The starting design is an antibody Fv with no dependable placement on its target, a DUF6434 domain-containing protein, so none of its contacts can be named. Every structure and outcome here is computed, and none comes from a binding measurement.

Target: MAPFDWHSDPITPDTPVTDNYKNTQNVRRYMTAQCGQGFKFDRSFMQWIKDGTNKTMGEVAGEWLRRRAAE

Starting design: VH: QVQLQQSGPRLVRPSQTLSLTCAISGDSDPGVLYLYSWIRQSPSRGLEWLGRTFASKIGLNDYAVSVKSRITVNPDTSRNQFTLQLNSVTPEDTALYYCARRDVDLIRPSSPYKLYWGQGTLVTVSS VL: QSALTQPASVSGSPGQSITISCTGTSSMVGNLNYVNWYQQHPDKAPKVLLYEVSKRPSGVSSRFSGSKSGNTASLTISGLQAEDQADYHCSSRLSDTQPVFGGGTKLTVL

Structure prediction before any mutation:
């Protein structure tokens, strides 16, 4: 019913990225917890998050880690 | 010193599930991402990456297209180990199976490539 | 059938130099710098010889060098020694970040 509050609602790996997604401190805390202290947003990654494809925040964390770990 | 020790059966019947375990010993570092992989080797296909899991709370897994309908890789961080399950095996799954751990430094961008392998387990799929 | 093509075998004499090729697509080799090389002796797990085309881990002899031109990466072994007789594998990634290996090359030292 009410939209997900990206500023304060708890984020879990199953949380879908919604149309009202914002790059908030709540998101940064989640991403740092999942990806480590070296986590940083960049323009390409932020554009990918908001590209309209179906994805969860677990998949968002995973994609950052895959880009960091690129073999 | 990091060591990966594999265990599991060496003979599996067709249509059954192949299950292997990789137990890891050695220090862990909170600034390092650990990628846990299964790789197999056969004379006809050479080295073949099967899938991986991250040693993290998010349960991230990647699987090779050729096996993704049949494979599960599960971490067990409380026991410092991870497992391979490959369902519905056929004789074409006969291979030498390796577990491996790749260490990725999440803090330092120019870190050396570190990859540790288990001893290998030859698994035969036959009636 | 491998997406990365290596010669099945190469040979050389002690003291000589040899080169092993690894050819793929522009998306696997030409446009990326993620080619690795592995050495595998009989009954042993592979070990990393080179990573990121040309970088050598600590403990790997400077006799091993790597390069890339177009869609082909190359491993060069100079000053061949008997212990270099092994299988050599290249790897890269598919466009979706999944690792892929070449078919392997058996090096014989005569």

Residues are numbered sequentially along each chain, not by an antibody scheme. Each mutant is compared with the parent, the best design up to that point.

## Mutant 1

What happens if heavy-chain Phe54 to Ile removes a ring from CDR-H2 while heavy-chain Leu106 to Phe adds one to CDR-H3?

Prediction: The pair is predicted to be harmful and is dropped. The placement stays uncertain, and neither replacement can be blamed alone.

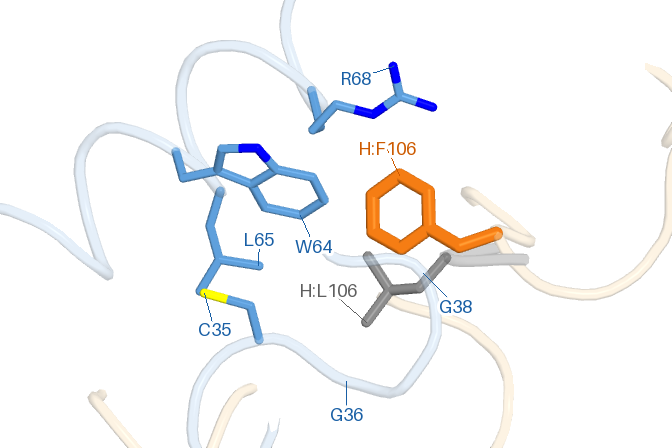
Heavy-chain Leu106 to Phe, with the old side chain gray, the new one orange, and target residues including Cys35, Trp64 and Leu65 blue. The close-ups each come from a single predicted structure, whose polar contacts are dashed; some don't hold up in repeat predictions, and the text doesn't count them.

## Mutant 2

How does added polarity fare, with heavy-chain Leu33 to Asp in CDR-H1 and heavy-chain Phe54 to Tyr?

Prediction: Predicted binding is reduced, and the parent stays. One or both sites may prefer a nonpolar side chain, though no reliable interface emerges to confirm it.

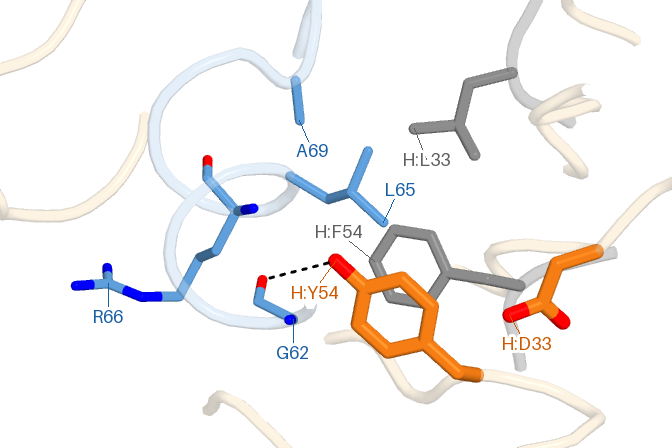
Heavy-chain Leu33 to Asp and Phe54 to Tyr, with target Gly62, Leu65, Arg66 and Ala69.

## Mutant 3

What does heavy-chain Ile58 to Tyr do, putting an aromatic ring in place of a branched side chain in CDR-H2?

Prediction: It is computed to be unfavorable and is discarded. Contacts remain unresolved, but tyrosine may be too bulky or too polar here.

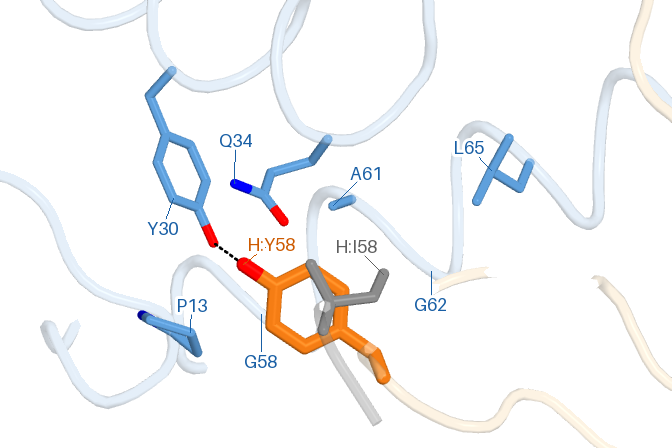
Heavy-chain Ile58 to Tyr, with target Tyr30, Gln34, Ala61 and Leu65.

## Mutant 4

What follows when heavy-chain Pro109 to Glu trades a rigid CDR-H3 residue for a flexible, acidic one?

Prediction: Predicted binding is unchanged, so the parent keeps proline. The glutamate finds no lasting partner on the target, which may explain the lack of effect.

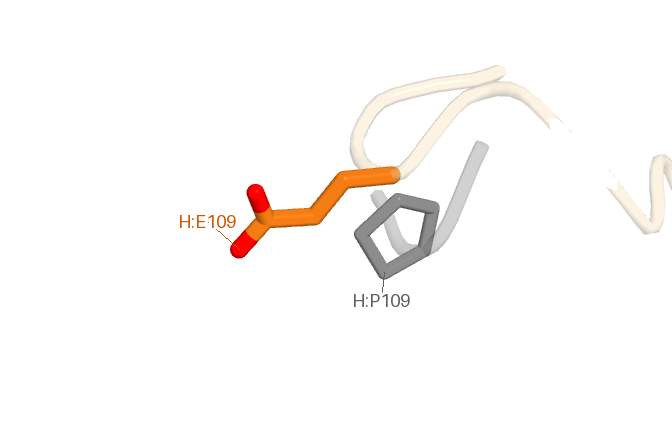
Heavy-chain Pro109 to Glu, with the parent overlaid on the mutant's placement and no target residue near enough to draw.

## Mutant 5

What if heavy-chain Ile58 to Thr adds a hydroxyl while light-chain Arg93 to Val removes a charge from CDR-L3?

Prediction: Together they are predicted to weaken binding, and neither is kept. Lost nonpolar surface or lost charge could be responsible, and the unsettled complex cannot tell us which.

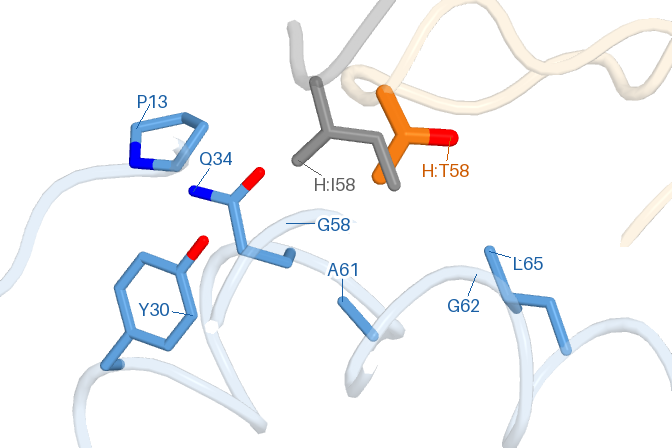
Heavy-chain Ile58 to Thr, with target Tyr30, Gln34, Ala61 and Leu65.

## Mutant 6

How does CDR-H3 respond to a small polar residue, through heavy-chain Leu106 to Ser?

Prediction: Serine is predicted to be harmful, and leucine stays. The placement is still doubtful, but this single replacement suggests that hydrophobic bulk matters here.

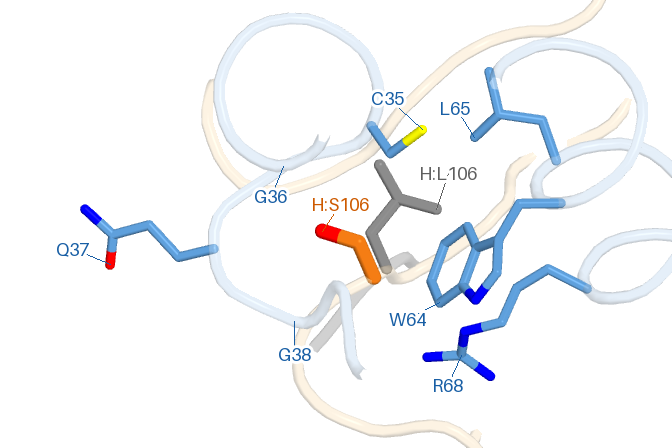
Heavy-chain Leu106 to Ser, with target Cys35, Trp64, Leu65 and Arg68.

## Mutant 7

What comes of moving a positive charge along CDR-H3, with heavy-chain Arg102 to Tyr and Val104 to Arg?

Prediction: The move is computed to be unfavorable and is set aside. There are no trustworthy contacts to explain why.

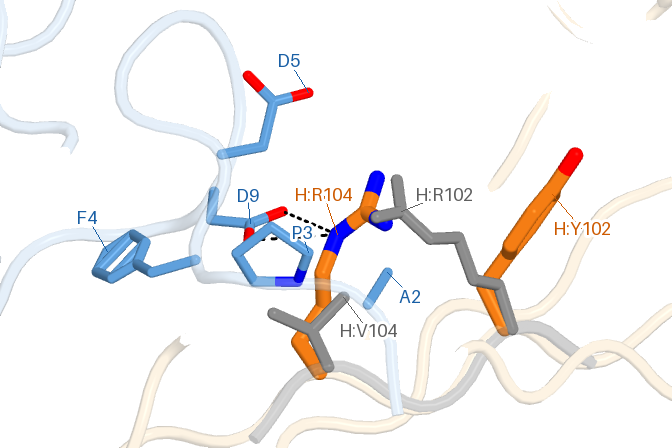
Heavy-chain Arg102 to Tyr and Val104 to Arg, with the parent overlaid on the mutant's placement near target Phe4, Asp5 and Asp9.

## Mutant 8

And what of heavy-chain Arg102 to Asn alone, which leaves the site polar but shorter and uncharged?

Prediction: Predicted binding is reduced, so arginine remains. Its reach or charge may be useful, although the mutant offers no clear interface to inspect.

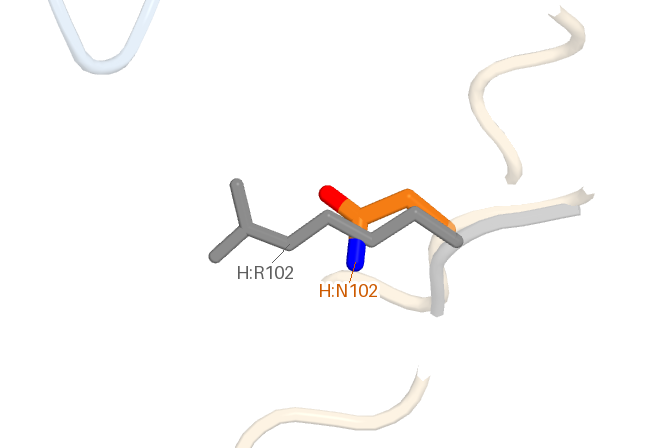
Heavy-chain Arg102 to Asn, with the parent overlaid on the mutant's placement and no target residue within drawing range.

## Mutant 9

How do two modest CDR-H2 replacements fare, heavy-chain Arg52 to Lys and Asn61 to Asp?

Prediction: The combination is predicted to weaken binding and is dropped. Lysine offers fewer hydrogen bonds than arginine and aspartate adds a charge, but without a settled placement either explanation is a guess.

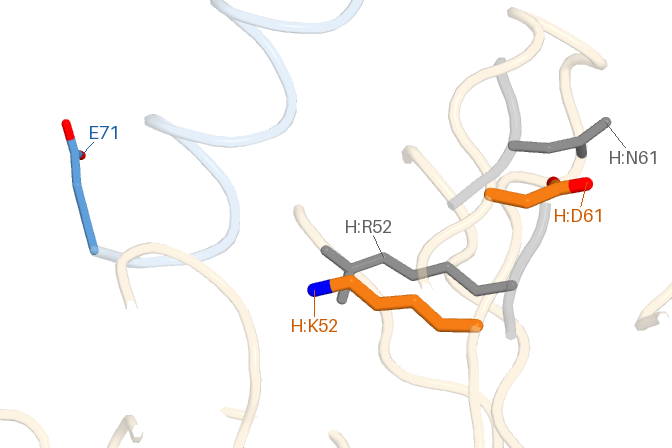
Heavy-chain Arg52 to Lys and Asn61 to Asp, with target Glu71.

## Mutant 10

What happens when heavy-chain Ile58 to Leu shifts a side-chain branch and light-chain Asp96 to Thr removes an acid from CDR-L3?

Prediction: Predicted binding is improved, and this becomes the parent. The antibody now has a defined placement, with heavy-chain Leu58 against target Gln34 and Ala61, both in helices, and light-chain Thr96 grazing target Arg66. Better nonpolar fit or altered charge could be the reason, and this pair cannot separate them.

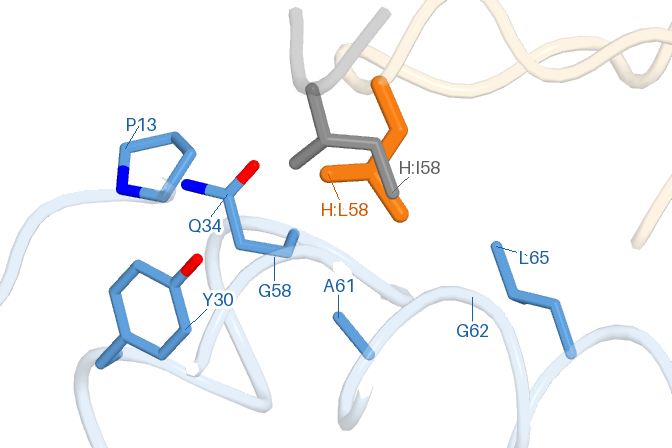
Heavy-chain Ile58 to Leu, with target Tyr30, Gln34, Ala61 and Leu65.

## Mutant 11

Light-chain Pro99, in CDR-L3, makes no consistent contact with the target. What should we expect from Pro99 to Lys?

Prediction: The replacement is predicted to be helpful and is carried forward. Lysine has no regular partner either, and heavy-chain Leu106 loses its packing against target Trp64, so the contacts do not explain the gain. Loop flexibility or overall charge may contribute.

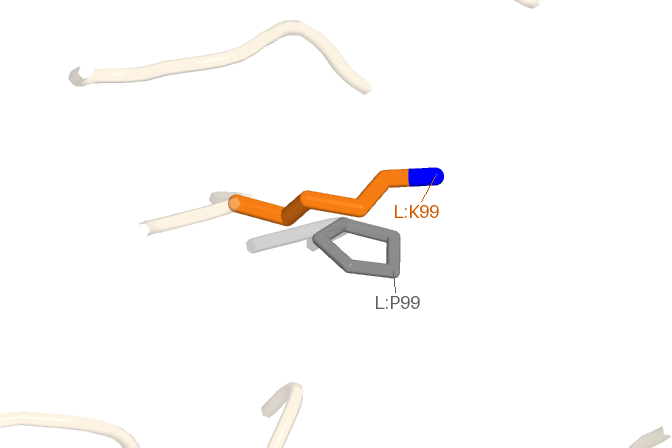
Light-chain Pro99 to Lys, with no target residue close enough to show.

## Mutant 12

Heavy-chain Leu106 now only brushes target Cys35, Gly38, Trp64 and Arg68. What does Leu106 to Trp do?

Prediction: Predicted binding is unchanged, and the parent stays. Tryptophan lies against target Gln34, Cys35 and Gly36, and its backbone hydrogen-bonds to that of Gly38. Heavy-chain Arg108 gains a backbone hydrogen bond to target Arg68, while light-chain Arg93 replaces light-chain Tyr34 against target Glu71. The site seems to accept a larger hydrophobic residue without rewarding it.

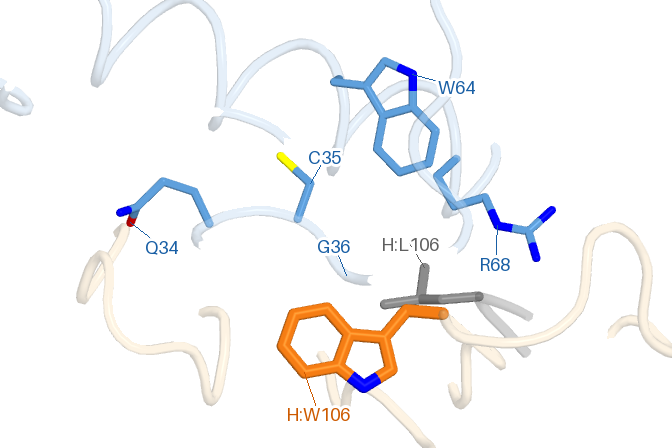
Heavy-chain Leu106 to Trp, with target Gln34, Cys35, Gly36, Trp64 and Arg68.

## Mutant 13

Heavy-chain Leu58 rests on target Gln34 and Ala61. What if Leu58 to Ile restores the original residue?

Prediction: The reversal is predicted to be harmless but brings no gain, so leucine stays. Isoleucine keeps both contacts and adds target Leu65, and light-chain Thr96 gains a backbone hydrogen bond to target Arg66. Either isomer appears to fit, suggesting that light-chain Asp96 to Thr mattered more in mutant 10, although the background has since changed.

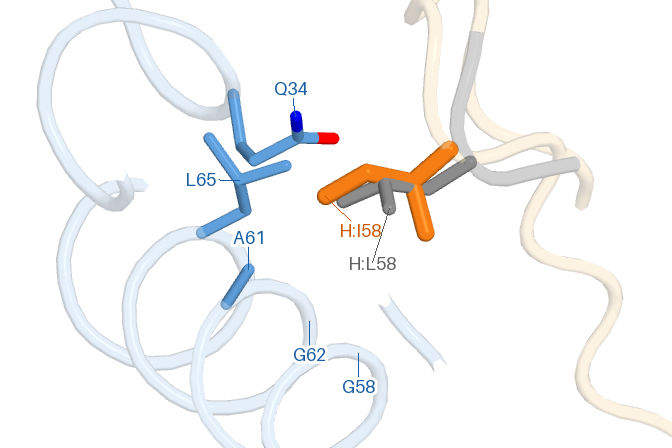
Heavy-chain Leu58 to Ile, with target Gln34, Ala61 and Leu65.

## Mutant 14

Heavy-chain Pro109 has no persistent contact with the target. How does Pro109 to Glu fare in the present parent?

Prediction: This time it is predicted to strengthen binding, and it is kept. Glutamate forms a salt bridge with Lys40 in a target loop. Heavy-chain Leu106 and Arg108 gain backbone hydrogen bonds to target Gly38 and Arg68, respectively, and light-chain Arg93 meets target Glu71. Set beside mutant 4, this suggests that the acid pays off only when the rest of the antibody holds it near a partner.

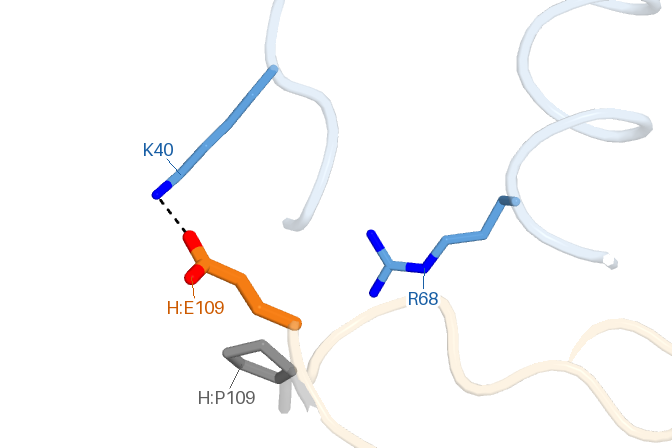
Heavy-chain Pro109 to Glu, with target Lys40 and Arg68.

## Mutant 15

Light-chain Leu94, in CDR-L3, does not reliably touch the target. What is the effect of trimming it, Leu94 to Ala?

Prediction: The trim is computed to be neutral and is not adopted. Alanine also lacks a partner, though light-chain Thr96 gains a backbone hydrogen bond to target Arg66. Position 94 probably contributes little to the interface.

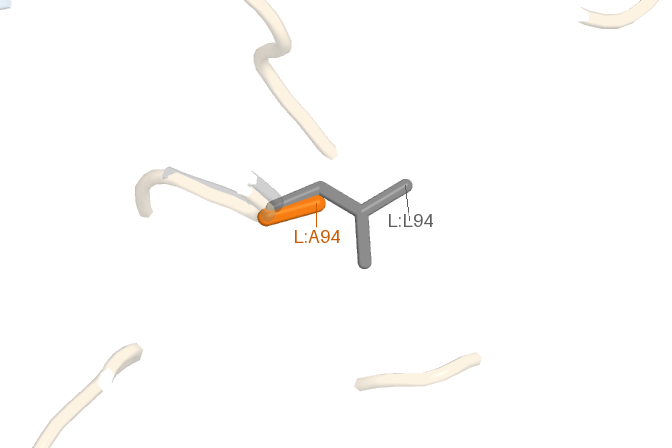
Light-chain Leu94 to Ala, with no target residue near enough to appear.

## Mutant 16

Heavy-chain Glu109 pairs with target Lys40, while light-chain Thr96 skims target Trp48, Glu63 and Arg66. What do Glu109 to Pro and Thr96 to Ser do together?

Prediction: Predicted binding is unchanged, and the parent stands. Proline loses the salt bridge and just reaches target Arg68, while serine makes a backbone hydrogen bond to target Arg66. A gain may offset a loss, but serine is not tested alone, and a similar bond brings no net benefit in mutants 13 and 15.

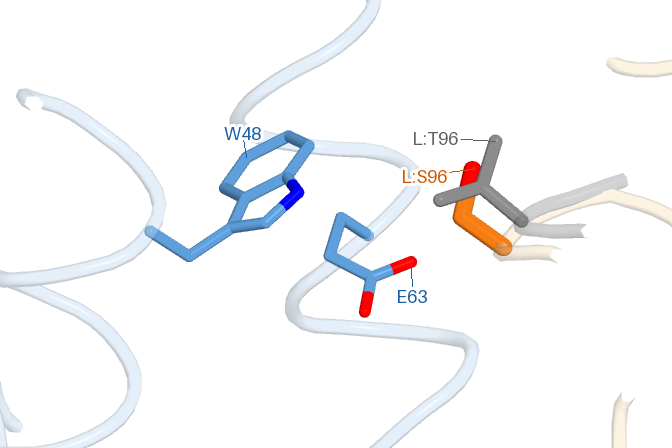
Light-chain Thr96 to Ser, with target Trp48 and Glu63.

## Mutant 17

Heavy-chain Leu35, in CDR-H1, lightly touches target Ala69 and Glu71, and heavy-chain Ile107, in CDR-H3, leans on target Gln37. What comes of shrinking both, Leu35 to Val and Ile107 to Thr?

Prediction: The pair is computed to be favorable and is kept. Valine sits against target Glu71, while threonine only grazes target Gln37 and Gly38. Target Glu71 also gains a hydrogen bond from heavy-chain Ser37 and packing from heavy-chain Arg102, and heavy-chain Leu60 settles on target Leu65. Packing is lost between heavy-chain Leu58 and target Gln34, and between light-chain Tyr34 and target Ala70 and Glu71. The shorter valine may make room for Glu71, but neither replacement can be credited alone.

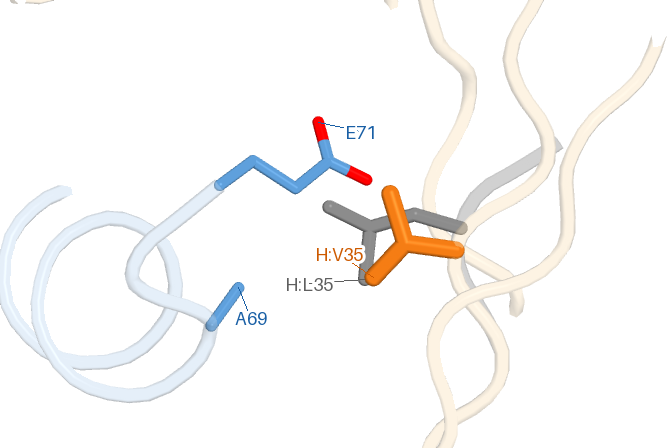
Heavy-chain Leu35 to Val, with target Ala69 and Glu71.

## What this target wants

Mutant 17 is the best design overall, with a confidently modelled interface and predicted binding greatly improved over the start. It carries heavy-chain Leu35 to Val, Ile58 to Leu, Ile107 to Thr and Pro109 to Glu, plus light-chain Asp96 to Thr and Pro99 to Lys.

Final design: VH: QVQLQQSGPRLVRPSQTLSLTCAISGDSDPGVLYVYSWIRQSPSRGLEWLGRTFASKLGLNDYAVSVKSRITVNPDTSRNQFTLQLNSVTPEDTALYYCARRDVDLTRESSPYKLYWGQGTLVTVSS VL: QSALTQPASVSGSPGQSITISCTGTSSMVGNLNYVNWYQQHPDKAPKVLLYEVSKRPSGVSSRFSGSKSGNTASLTISGLQAEDQADYHCSSRLSTTQKVFGGGTKLTVL

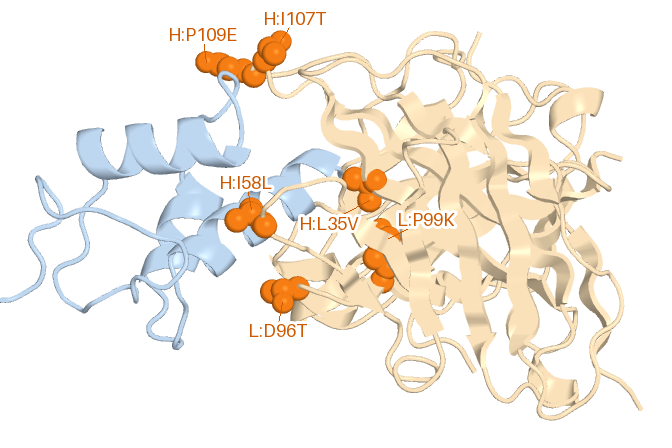
The whole final complex, with the target pale blue, the binder pale orange and the side chains that differ from the start as orange spheres.

The predictions favor a hydrophobic patch over the target helix bearing Ala61, Gly62 and Leu65, supplied by heavy-chain Leu33, Phe54, Leu58, Leu60 and Leu106. Leu106 also bonds backbone to backbone with target Gln37 and Gly38.

They also favor a pocket of hydrogen-bond donors and positive charges for target Glu71, the last residue of the sequence shown. Compact heavy-chain Val35 lines it with Arg102, while heavy-chain Ser37 gives a hydrogen bond and Arg52 a salt bridge. Light-chain Asn36, Tyr38 and now Lys99 hold the glutamate's backbone.

Around these, opposite charges meet: heavy-chain Asp62 with target Arg66, and light-chain Arg93 with target Glu63. Heavy-chain Glu109 lies against target Lys40, though without a salt bridge in the final model.

The predictions argue against tyrosine at heavy-chain 58, asparagine at heavy-chain 102 and serine at heavy-chain 106. Less certainly, since the evidence comes from pairs, they favor keeping heavy-chain 33 and 54 nonpolar, arginine at heavy-chain 52 and light-chain 93, and light-chain 96 small and uncharged.